# Varying a minibinder against SlyA

The design is an 81-residue minibinder aimed at the transcriptional regulator SlyA from Planctomycetaceae. Every complex described here is a model, and every binding outcome is predicted from those models rather than measured.

Target sequence: MSEEKSEHGICYWLAVTSHALRKVFDAELSGEGITLRQFEVLAWLTNEGEMSQNALAEMMNLEPGTLAGILCRMERDGWLERRCCSDDRRRKLLQPTEFARTEWDRLSSICDRVRGIATAGISEEELEVFRDVCDRVRNNLQEAGNEESSPIEIATPRKAVVA

Starting binder: SSSKKYKEAKKYLNEELDEVSSGEEIIEAFRKTFKKFGLTEEEVEKLLRDLFVDPEEYEDFIKNNKKDLEELFKEVEEFNQ

Here is the predicted structure of the unmutated complex.
Amino acid sequence: MSEEKSEHGICYWLAVTSHALRKVFDAELSGEGITLRQFEVLAWLTNEGEMSQNALAEMMNLEPGTLAGILCRMERDGWLERRCCSDDRRRKLLQPTEFARTEWDRLSSICDRVRGIATAGISEEELEVFRDVCDRVRNNLQEAGNEESSPIEIATPRKAVVA
Amino acid sequence: SSSKKYKEAKKYLNEELDEVSSGEEIIEAFRKTFKKFGLTEEEVEKLLRDLFVDPEEYEDFIKNNKKDLEELFKEVEEFNQ
């Protein structure tokens, strides 16, 4: 049933790999005053346009409160701003600040470099298999927890989404 | 059970934070949540830690909202005694 119980299972491999990636991205971005999570927020907004906080949480597959915590620091530090929706003043749309927009190409280049290091010697075919396996694991877990499909399934990380 | 109560409180908190993210707004959501579910100081602290994926974000929030958080926990203490 599960061959991953031998030495180390899938949970272990995902956790240590995610931790390693986060550490390197955060170290490379620290001189820019931004974390990987915060960069991911900017990436979604830059590539998909302004959106509500709720929509962004769905795109990033984050609990609303988790995203609220990330955004709190970003707004304080001048990376994001909100504008009221003209149709509903209680509905606010997030967008990058002018500062964030001017920094985007440089931040993007840093992240491209880290991705290059992280995937060095790994073929595109191998990365496609890895992505497929991760998608299937995620889908199995969603079905086991409940029968509702995730609307984010088609938003599988692509060129527009960091790391 | 306390596990079910905690899950319901966390779900309610997440709904309260759906469209807000300032430090003041987040703390107000915690205030509403602890009163609605009768949460103890320990449960509120656990919710606060669970809100942040990254420990650095937790520490940053604590540092930058210290006064408001002290007021919140004082209110929680008074509510429970």
């Amino acid at each position: 049933m599960s061959e991953e119980k031998s030495e180390h299972g899938i949970c272990y491999w995902l956790a240590v790999t995610s931790h390693a990636l986060r550490k390197v991205f955060d170290a490379e971005l620290s001189g820019e005053g931004i974390t990987l999570r915060q960069f991911e927020v900017l990436a979604w907004l830059t590539n998909e346009g302004e959106m509500s906080q709720n929509a962004l949480a769905e795109m990033m597959n984050l609990e609303p409160g988790t995203l609220a915590g990330i955004l709190c620091r970003m707004e304080r530090d001048g990376w994001l701003e909100r504008r009221c929706c003209s149709d509903d003043r209680r509905r606010k749309l997030l967008q990058p600040t002018e500062f964030a927009r001017t920094e985007w190409d440089r931040l993007s280049s840093i992240c491209d470099r880290v991705r290059g290091i992280a995937t060095a010697g790994i073929s595109e075919e191998e990365l496609e298999v890895f992505r497929d396996v991760c998608d299937r694991v995620r889908n199995n877990l969603q079905e086991a927890g409940n029968e509702e499909s995730s609307p984010i399934e088609i938003a599988t990380p692509r060129k527009a989404v960091v790391a | 059970s306390s596990s079910k109560k905690y899950k319901e409180a966390k779900k309610y908190l997440n709904e309260e934070l759906d469209e807000v993210s300032s430090g003041e707004e987040i703390i107000e959501a915690f205030r509403k949540t602890f009163k609605k579910f009768g949460l103890t100081e320990e449960e509120v602290e656990k919710l606060l830690r669970d809100l942040f994926v990254d420990p650095e974000e937790y520490e940053d929030f604590i540092k930058n909202n210290k006064k408001d958080l002290e007021e919140l926990f004082k209110e929680v203490e008074e509510f429970n005694q």

The binder lies along the target helix running from P64 to R76. Binder N14 and L17 cover target P64, G65 and A68, while the following loop reaches target Q53, N54, E75 and R82. Binder I26, L51, F52 and F61 pack along the helix from G65 to C72, and binder D60 forms a salt bridge with target R76.

Each variant is compared with its parent, the best design up to that point. Changes always refer to the binder.

## E19→D and G23→D

What do E19→D and G23→D do to affinity?

They lower it, by prediction. In the parent, loop residue E19 grazes target S52, Q53, N54, R82 and K92, and G23 in helix 2 grazes target C72. The variant has no reliable pose. Shortening one side chain or adding charge at the glycine could be responsible.

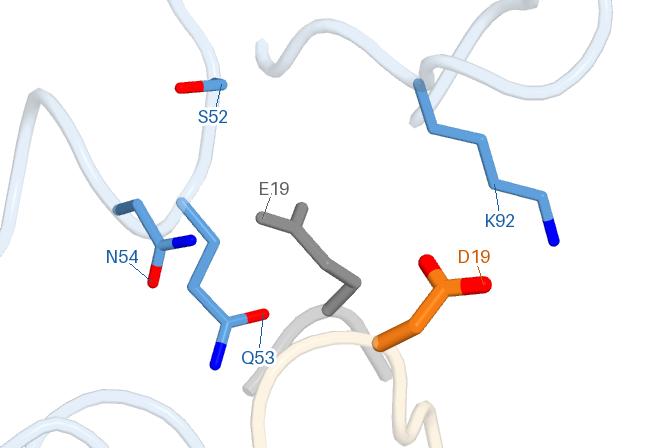
E19→D beside target S52, Q53, N54 and K92, with the old side chain gray, the new one orange and target residues blue. Dashes in these pictures mark polar contacts in a single prediction; a bond that most other predictions lack is treated as absent in the text.

## S21→F and E57→M

If only improvements are worth keeping, does S21→F with E57→M qualify?

It doesn't; predicted binding falls sharply. S21 packs against target A68 and hydrogen-bonds to E75 and R82, while E57 in helix 4 rests on target I70. Phenylalanine cannot make those side-chain bonds, but with both changes present and no trustworthy pose, the cause stays open.

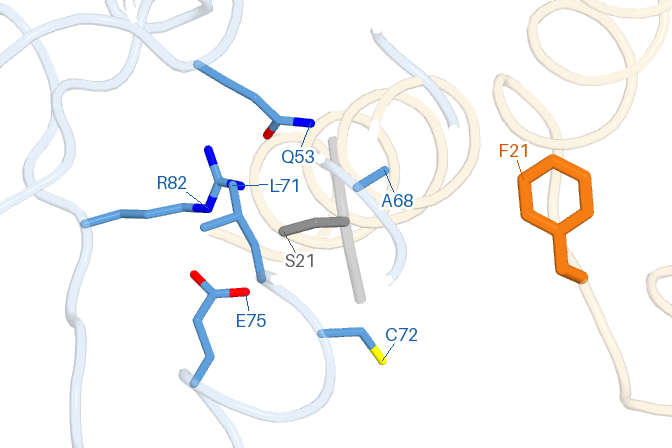
S21→F laid onto the parent's pose, near target A68, L71, E75 and R82.

## D50→S

Is D50→S expected to enhance or reduce affinity?

It is expected to enhance it, and this variant becomes the parent. D50 in helix 3 has no lasting target contact. Serine only brushes target T66, while binder S21 gains packing against target L71. Removing the charge may let the binder settle differently, though the local contacts explain little.

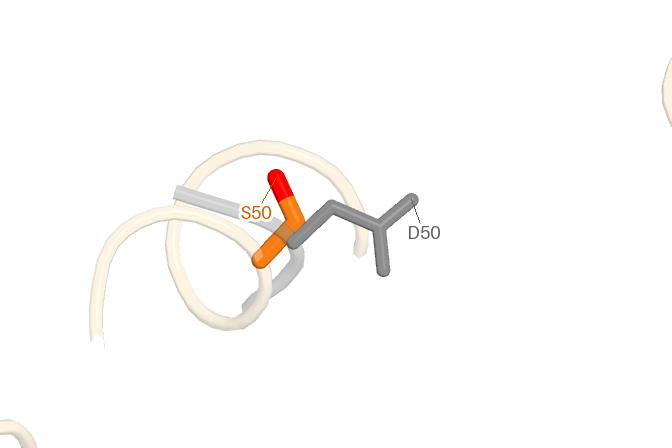
D50→S, with no target residue near enough to be drawn.

## V53→E

Is V53→E likely to strengthen binding?

No, the prediction is weaker binding. Loop residue V53 lightly touches target R37 and T66. Glutamate forms a salt bridge with R37 and packs against T66, and binder E25 pairs with target R82. However, binder L17 and S21 both lose their packing on target A68, which may outweigh the new charge pairs.

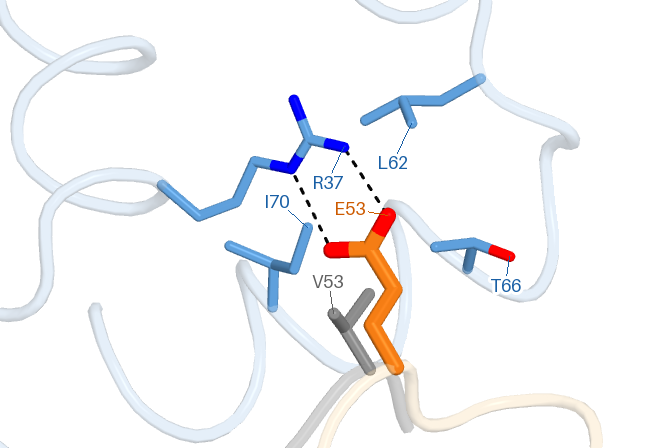
V53→E among target R37, L62, T66 and I70.

## F61→Y

How does the F61→Y variant compare with its parent?

It falls far short in predicted affinity. F61 in helix 4 packs against target C72, and with tyrosine no dependable pose emerges. The only addition is a hydroxyl, suggesting that this spot lacks either room or a partner for a polar group.

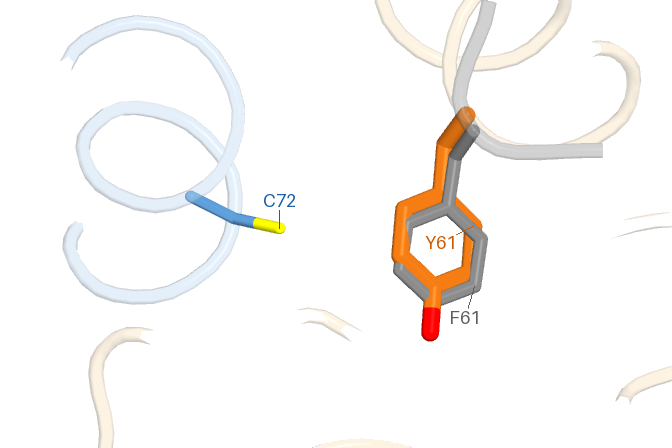
F61→Y next to target C72.

## F52→M

Is F52→M good or bad news for binding?

Bad news: modelled binding suffers badly. The ring of loop residue F52 lies over target G69, where the absence of a side chain exposes the helix backbone. The variant cannot be placed with confidence. Flexible methionine probably covers that surface less well than a flat ring.

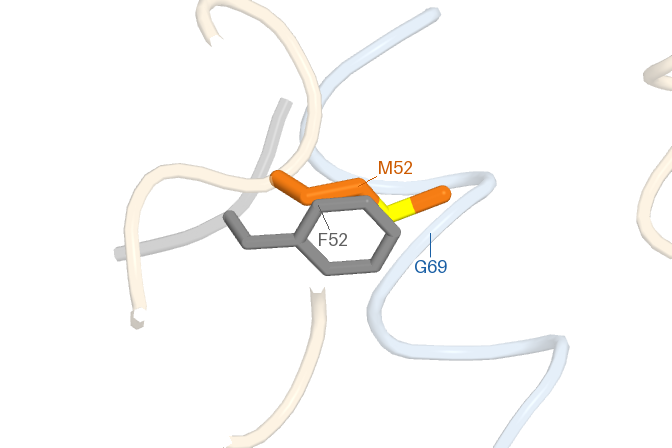
F52→M next to target G69.

## D54→E

What effect does D54→E have on affinity?

Predicted affinity drops. Loop residue D54 sits near the like charge of target D26. Glutamate leaves that neighbor but finds no stable partner, and binder L17 loses its packing on target A68. Escaping a repulsion is apparently not enough.

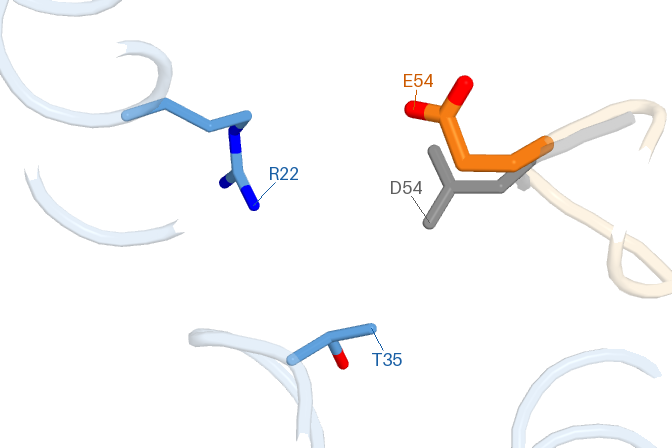
D54→E near target R22 and T35.

## S22→W

Does S22→W earn a place by improving binding?

It doesn't; computed binding goes far down. S22, in the loop before helix 2, just reaches target C72 and E75. Tryptophan yields no credible pose, perhaps because so large a ring crowds the edge of the interface.

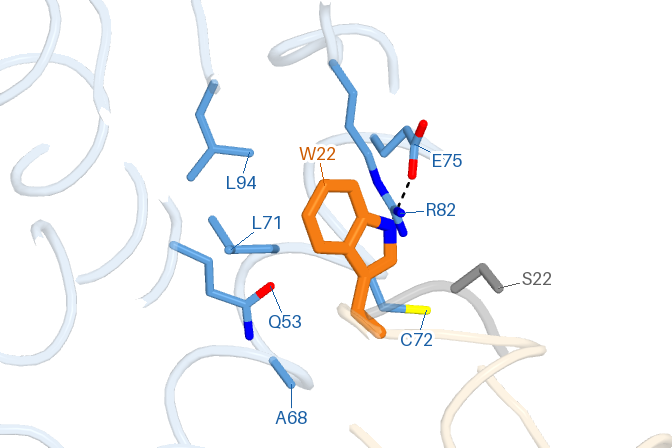
S22→W near target A68, L71, C72, E75 and R82.

## E19→T and I26→M

Should E19→T with I26→M enhance affinity or reduce it?

The pair is expected to reduce it greatly. The backbone of E19 hydrogen-bonds to target R82, and I26 in helix 2 packs against target A68 and C72. No reliable pose remains. Threonine may distort the loop, or methionine may fit less snugly; the two cannot be separated.

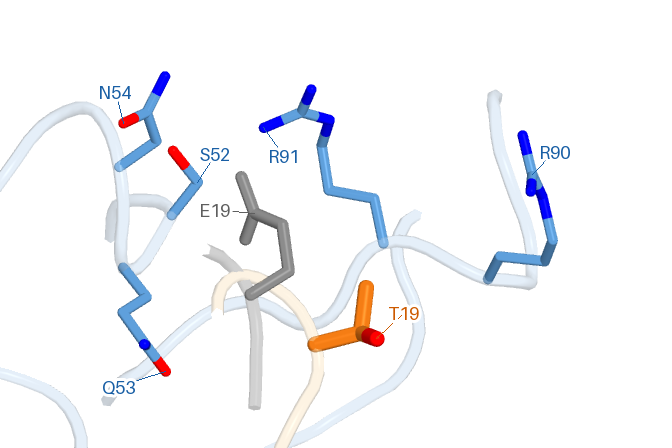
E19→T beside target S52, Q53, N54, R90 and R91.

## L17→V

Is L17→V likely to tighten binding?

No, it is predicted to weaken it severely. L17 in helix 1 packs against target G65 and A68, and its backbone hydrogen-bonds to Q53. Valine leaves the pose uncertain. Being shorter and branched next to the backbone, it probably cannot fill the same space.

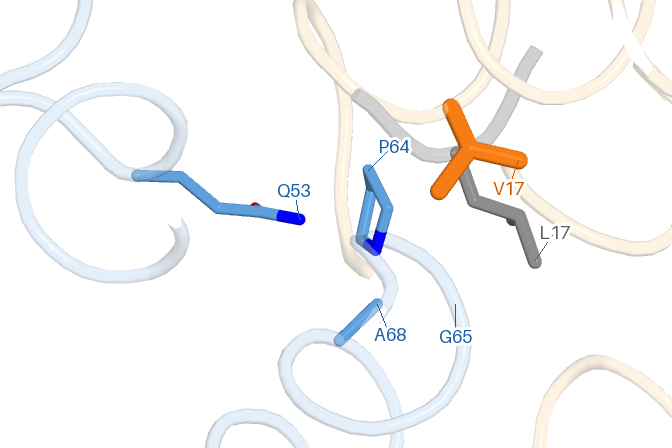
L17→V facing target Q53, P64, G65 and A68.

## K10→R and L17→I

How does the variant with K10→R and L17→I measure up?

It trails the parent by a wide predicted margin. K10 in helix 1 only skims target E63, whereas L17 sits against G65 and A68. The pose is again unreliable. Isoleucine branches like valine, making it the likelier cause, although arginine is not ruled out.

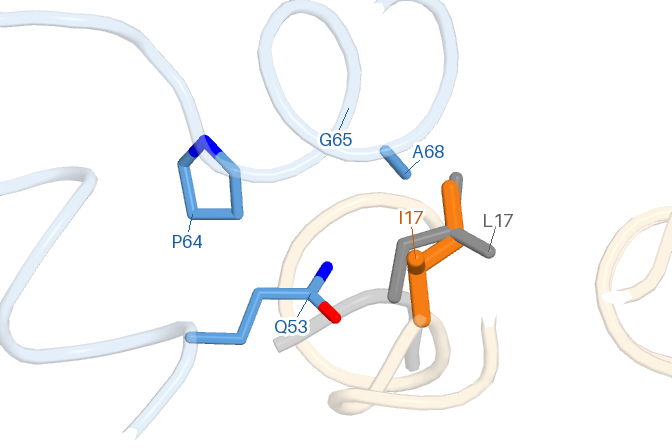
L17→I laid onto the parent's pose, near target Q53, P64, G65 and A68.

## D18→A and D54→E

What is the news for binding with D18→A and D54→E?

It is neutral news in the prediction, so the parent stays. Loop residue D18 packs against and hydrogen-bonds to target N54; alanine merely brushes Q53, N54 and P64. E54 again has no steady partner. Binder E25 gains a salt bridge to target R82, but E19 loses its bond there, and L17 and S21 come off target A68. Since D54→E alone does worse, alanine may be compensating.

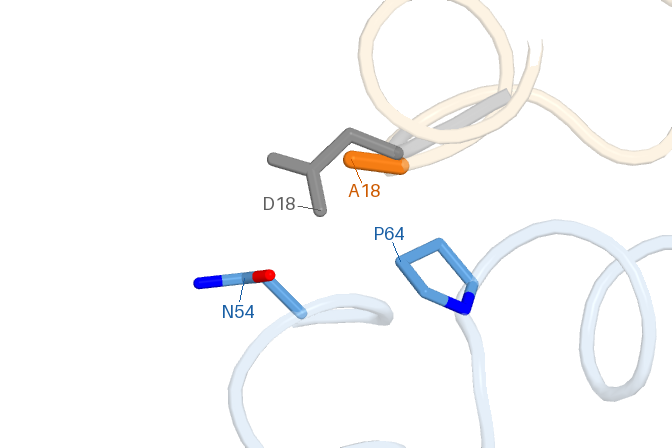
D18→A beside target N54 and P64.

## S21→F and L51→I

What do S21→F and L51→I do to affinity?

They lower it steeply in the model. F21 spreads across target A68, L71, E75, L80, R82 and L94, but serine's hydrogen bonds to E75 and R82 are gone, as is binder E19's bond to R82. Position 51, in helix 3, still packs against target G65. Both F21 variants fare poorly, hinting that broader packing cannot replace those bonds, but neither isolates the change.

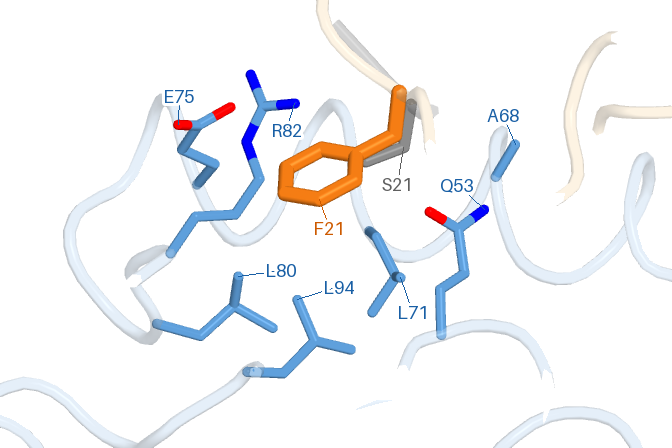
S21→F among target A68, L71, E75, L80, R82 and L94.

## D18→I

With improved binding as the bar, does D18→I qualify?

It does; predicted binding goes up, making this the new parent. Isoleucine gives up aspartate's hydrogen bond to target N54 but packs against both N54 and P64, and binder E19 gains packing on target Q53. Together with the alanine variant, this suggests that nonpolar contact is worth more here than the hydrogen bond.

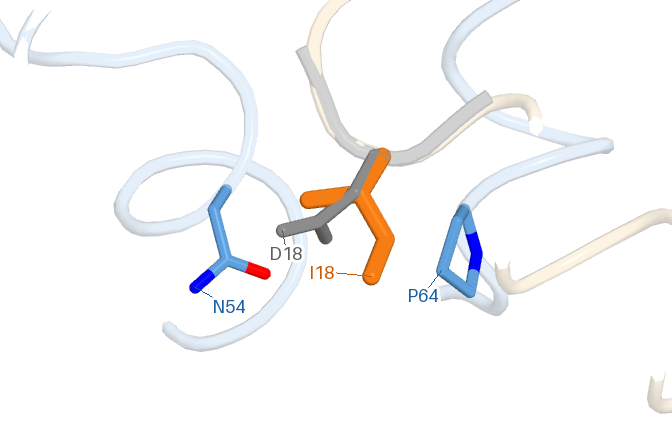
D18→I beside target N54 and P64.

## L17→P and V53→L

Is L17→P with V53→L expected to raise or lower affinity?

It is expected to lower it drastically. In this parent, L17 still meets target Q53, G65 and A68, and V53 packs against target R37 and I70. The variant has no convincing pose. Proline could disrupt helix 1 as well as remove leucine's packing, though L53 may also contribute.

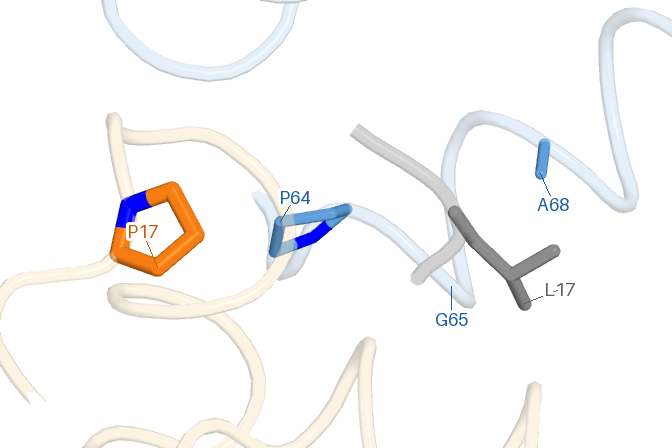
L17→P laid onto the parent's pose, near target P64, G65 and A68.

## V20→K and E57→D

Are V20→K and E57→D likely to strengthen binding?

Yes, by prediction, and both are carried forward. Loop position 20 keeps its backbone hydrogen bond to target Q53. E57 only grazes target T35, Q38 and R73, whereas D57 hydrogen-bonds to Q38 and forms a salt bridge with R73. Binder E56 also pairs with R73, and D54 packs against T35. The shorter acid may organize this polar patch, but neither change is tested alone.

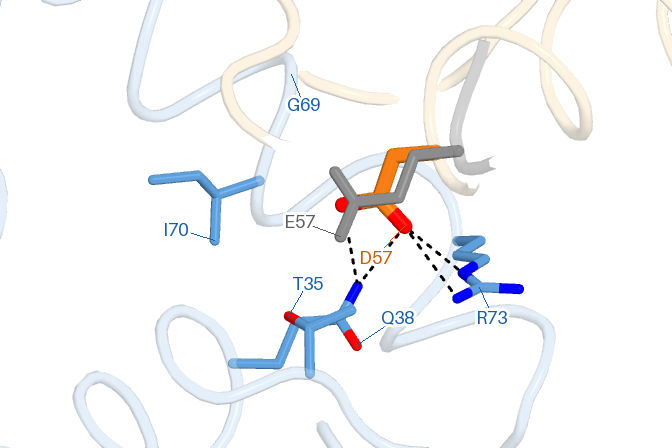
E57→D among target T35, Q38, G69, I70 and R73.

## V53→E in the D57 parent

How does V53→E compare with this parent?

It matches it closely in predicted affinity and is not kept. Valine lightly touches target R37, T66 and I70; glutamate again pairs with R37 and packs against T66. Meanwhile the binder loses D54's packing on T35, E56's salt bridge to R73 and D57's bond to Q38. As before, the gain seems to be paid for elsewhere.

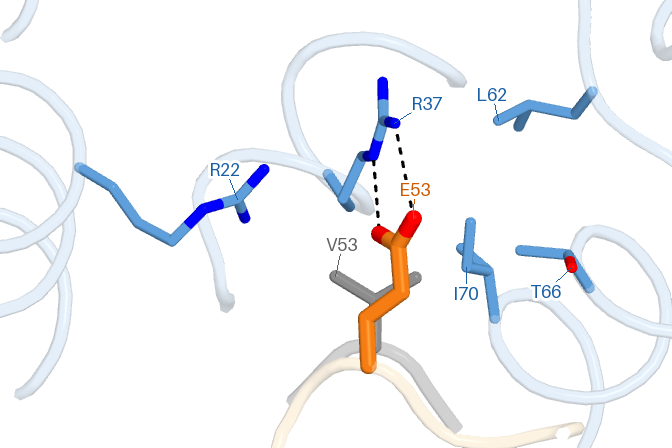
V53→E among target R22, R37, L62, T66 and I70.

## The resulting design

The best design carries D18→I, V20→K, D50→S and E57→D. It is predicted to bind far better than the starting design, with a confidently modelled interface.

Final binder: SSSKKYKEAKKYLNEELIEKSSGEEIIEAFRKTFKKFGLTEEEVEKLLRSLFVDPEDYEDFIKNNKKDLEELFKEVEEFNQ

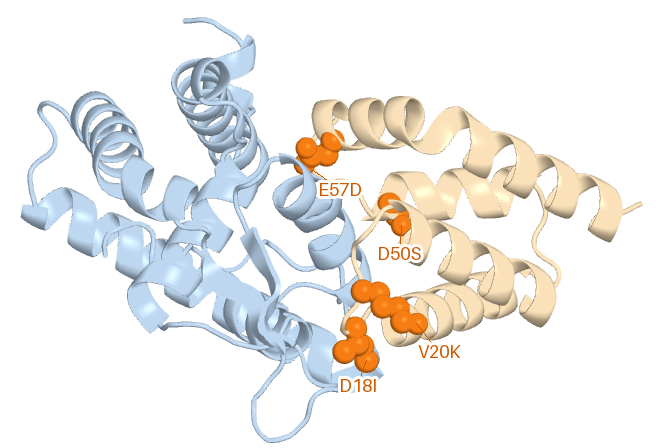
The final complex, with the target pale blue, the binder pale orange and side chains that differ from the start as orange spheres.

## What SlyA wants from a binder

The predictions favor closely fitted nonpolar side chains along the target helix: binder L17 over G65 and A68, F52 over G69, and F61 against C72. Even conservative replacements there are costly. Binder I26 and L51 complete this surface, though neither is varied alone.

In the first loop, the models favor isoleucine at binder position 18 against target N54 and P64, and small serines at 21 and 22, with S21 bonding to target R82. At the other end, they favor neutral serine at 50 and an acidic cluster of binder D54, E56, D57 and D60 facing target T35, Q38, R73 and R76.

They argue against bulky rings at binder positions 21 and 22, branching next to the backbone at 17, and a hydroxyl at 61. A new salt bridge to target R37 brings no predicted benefit when established contacts are lost alongside it.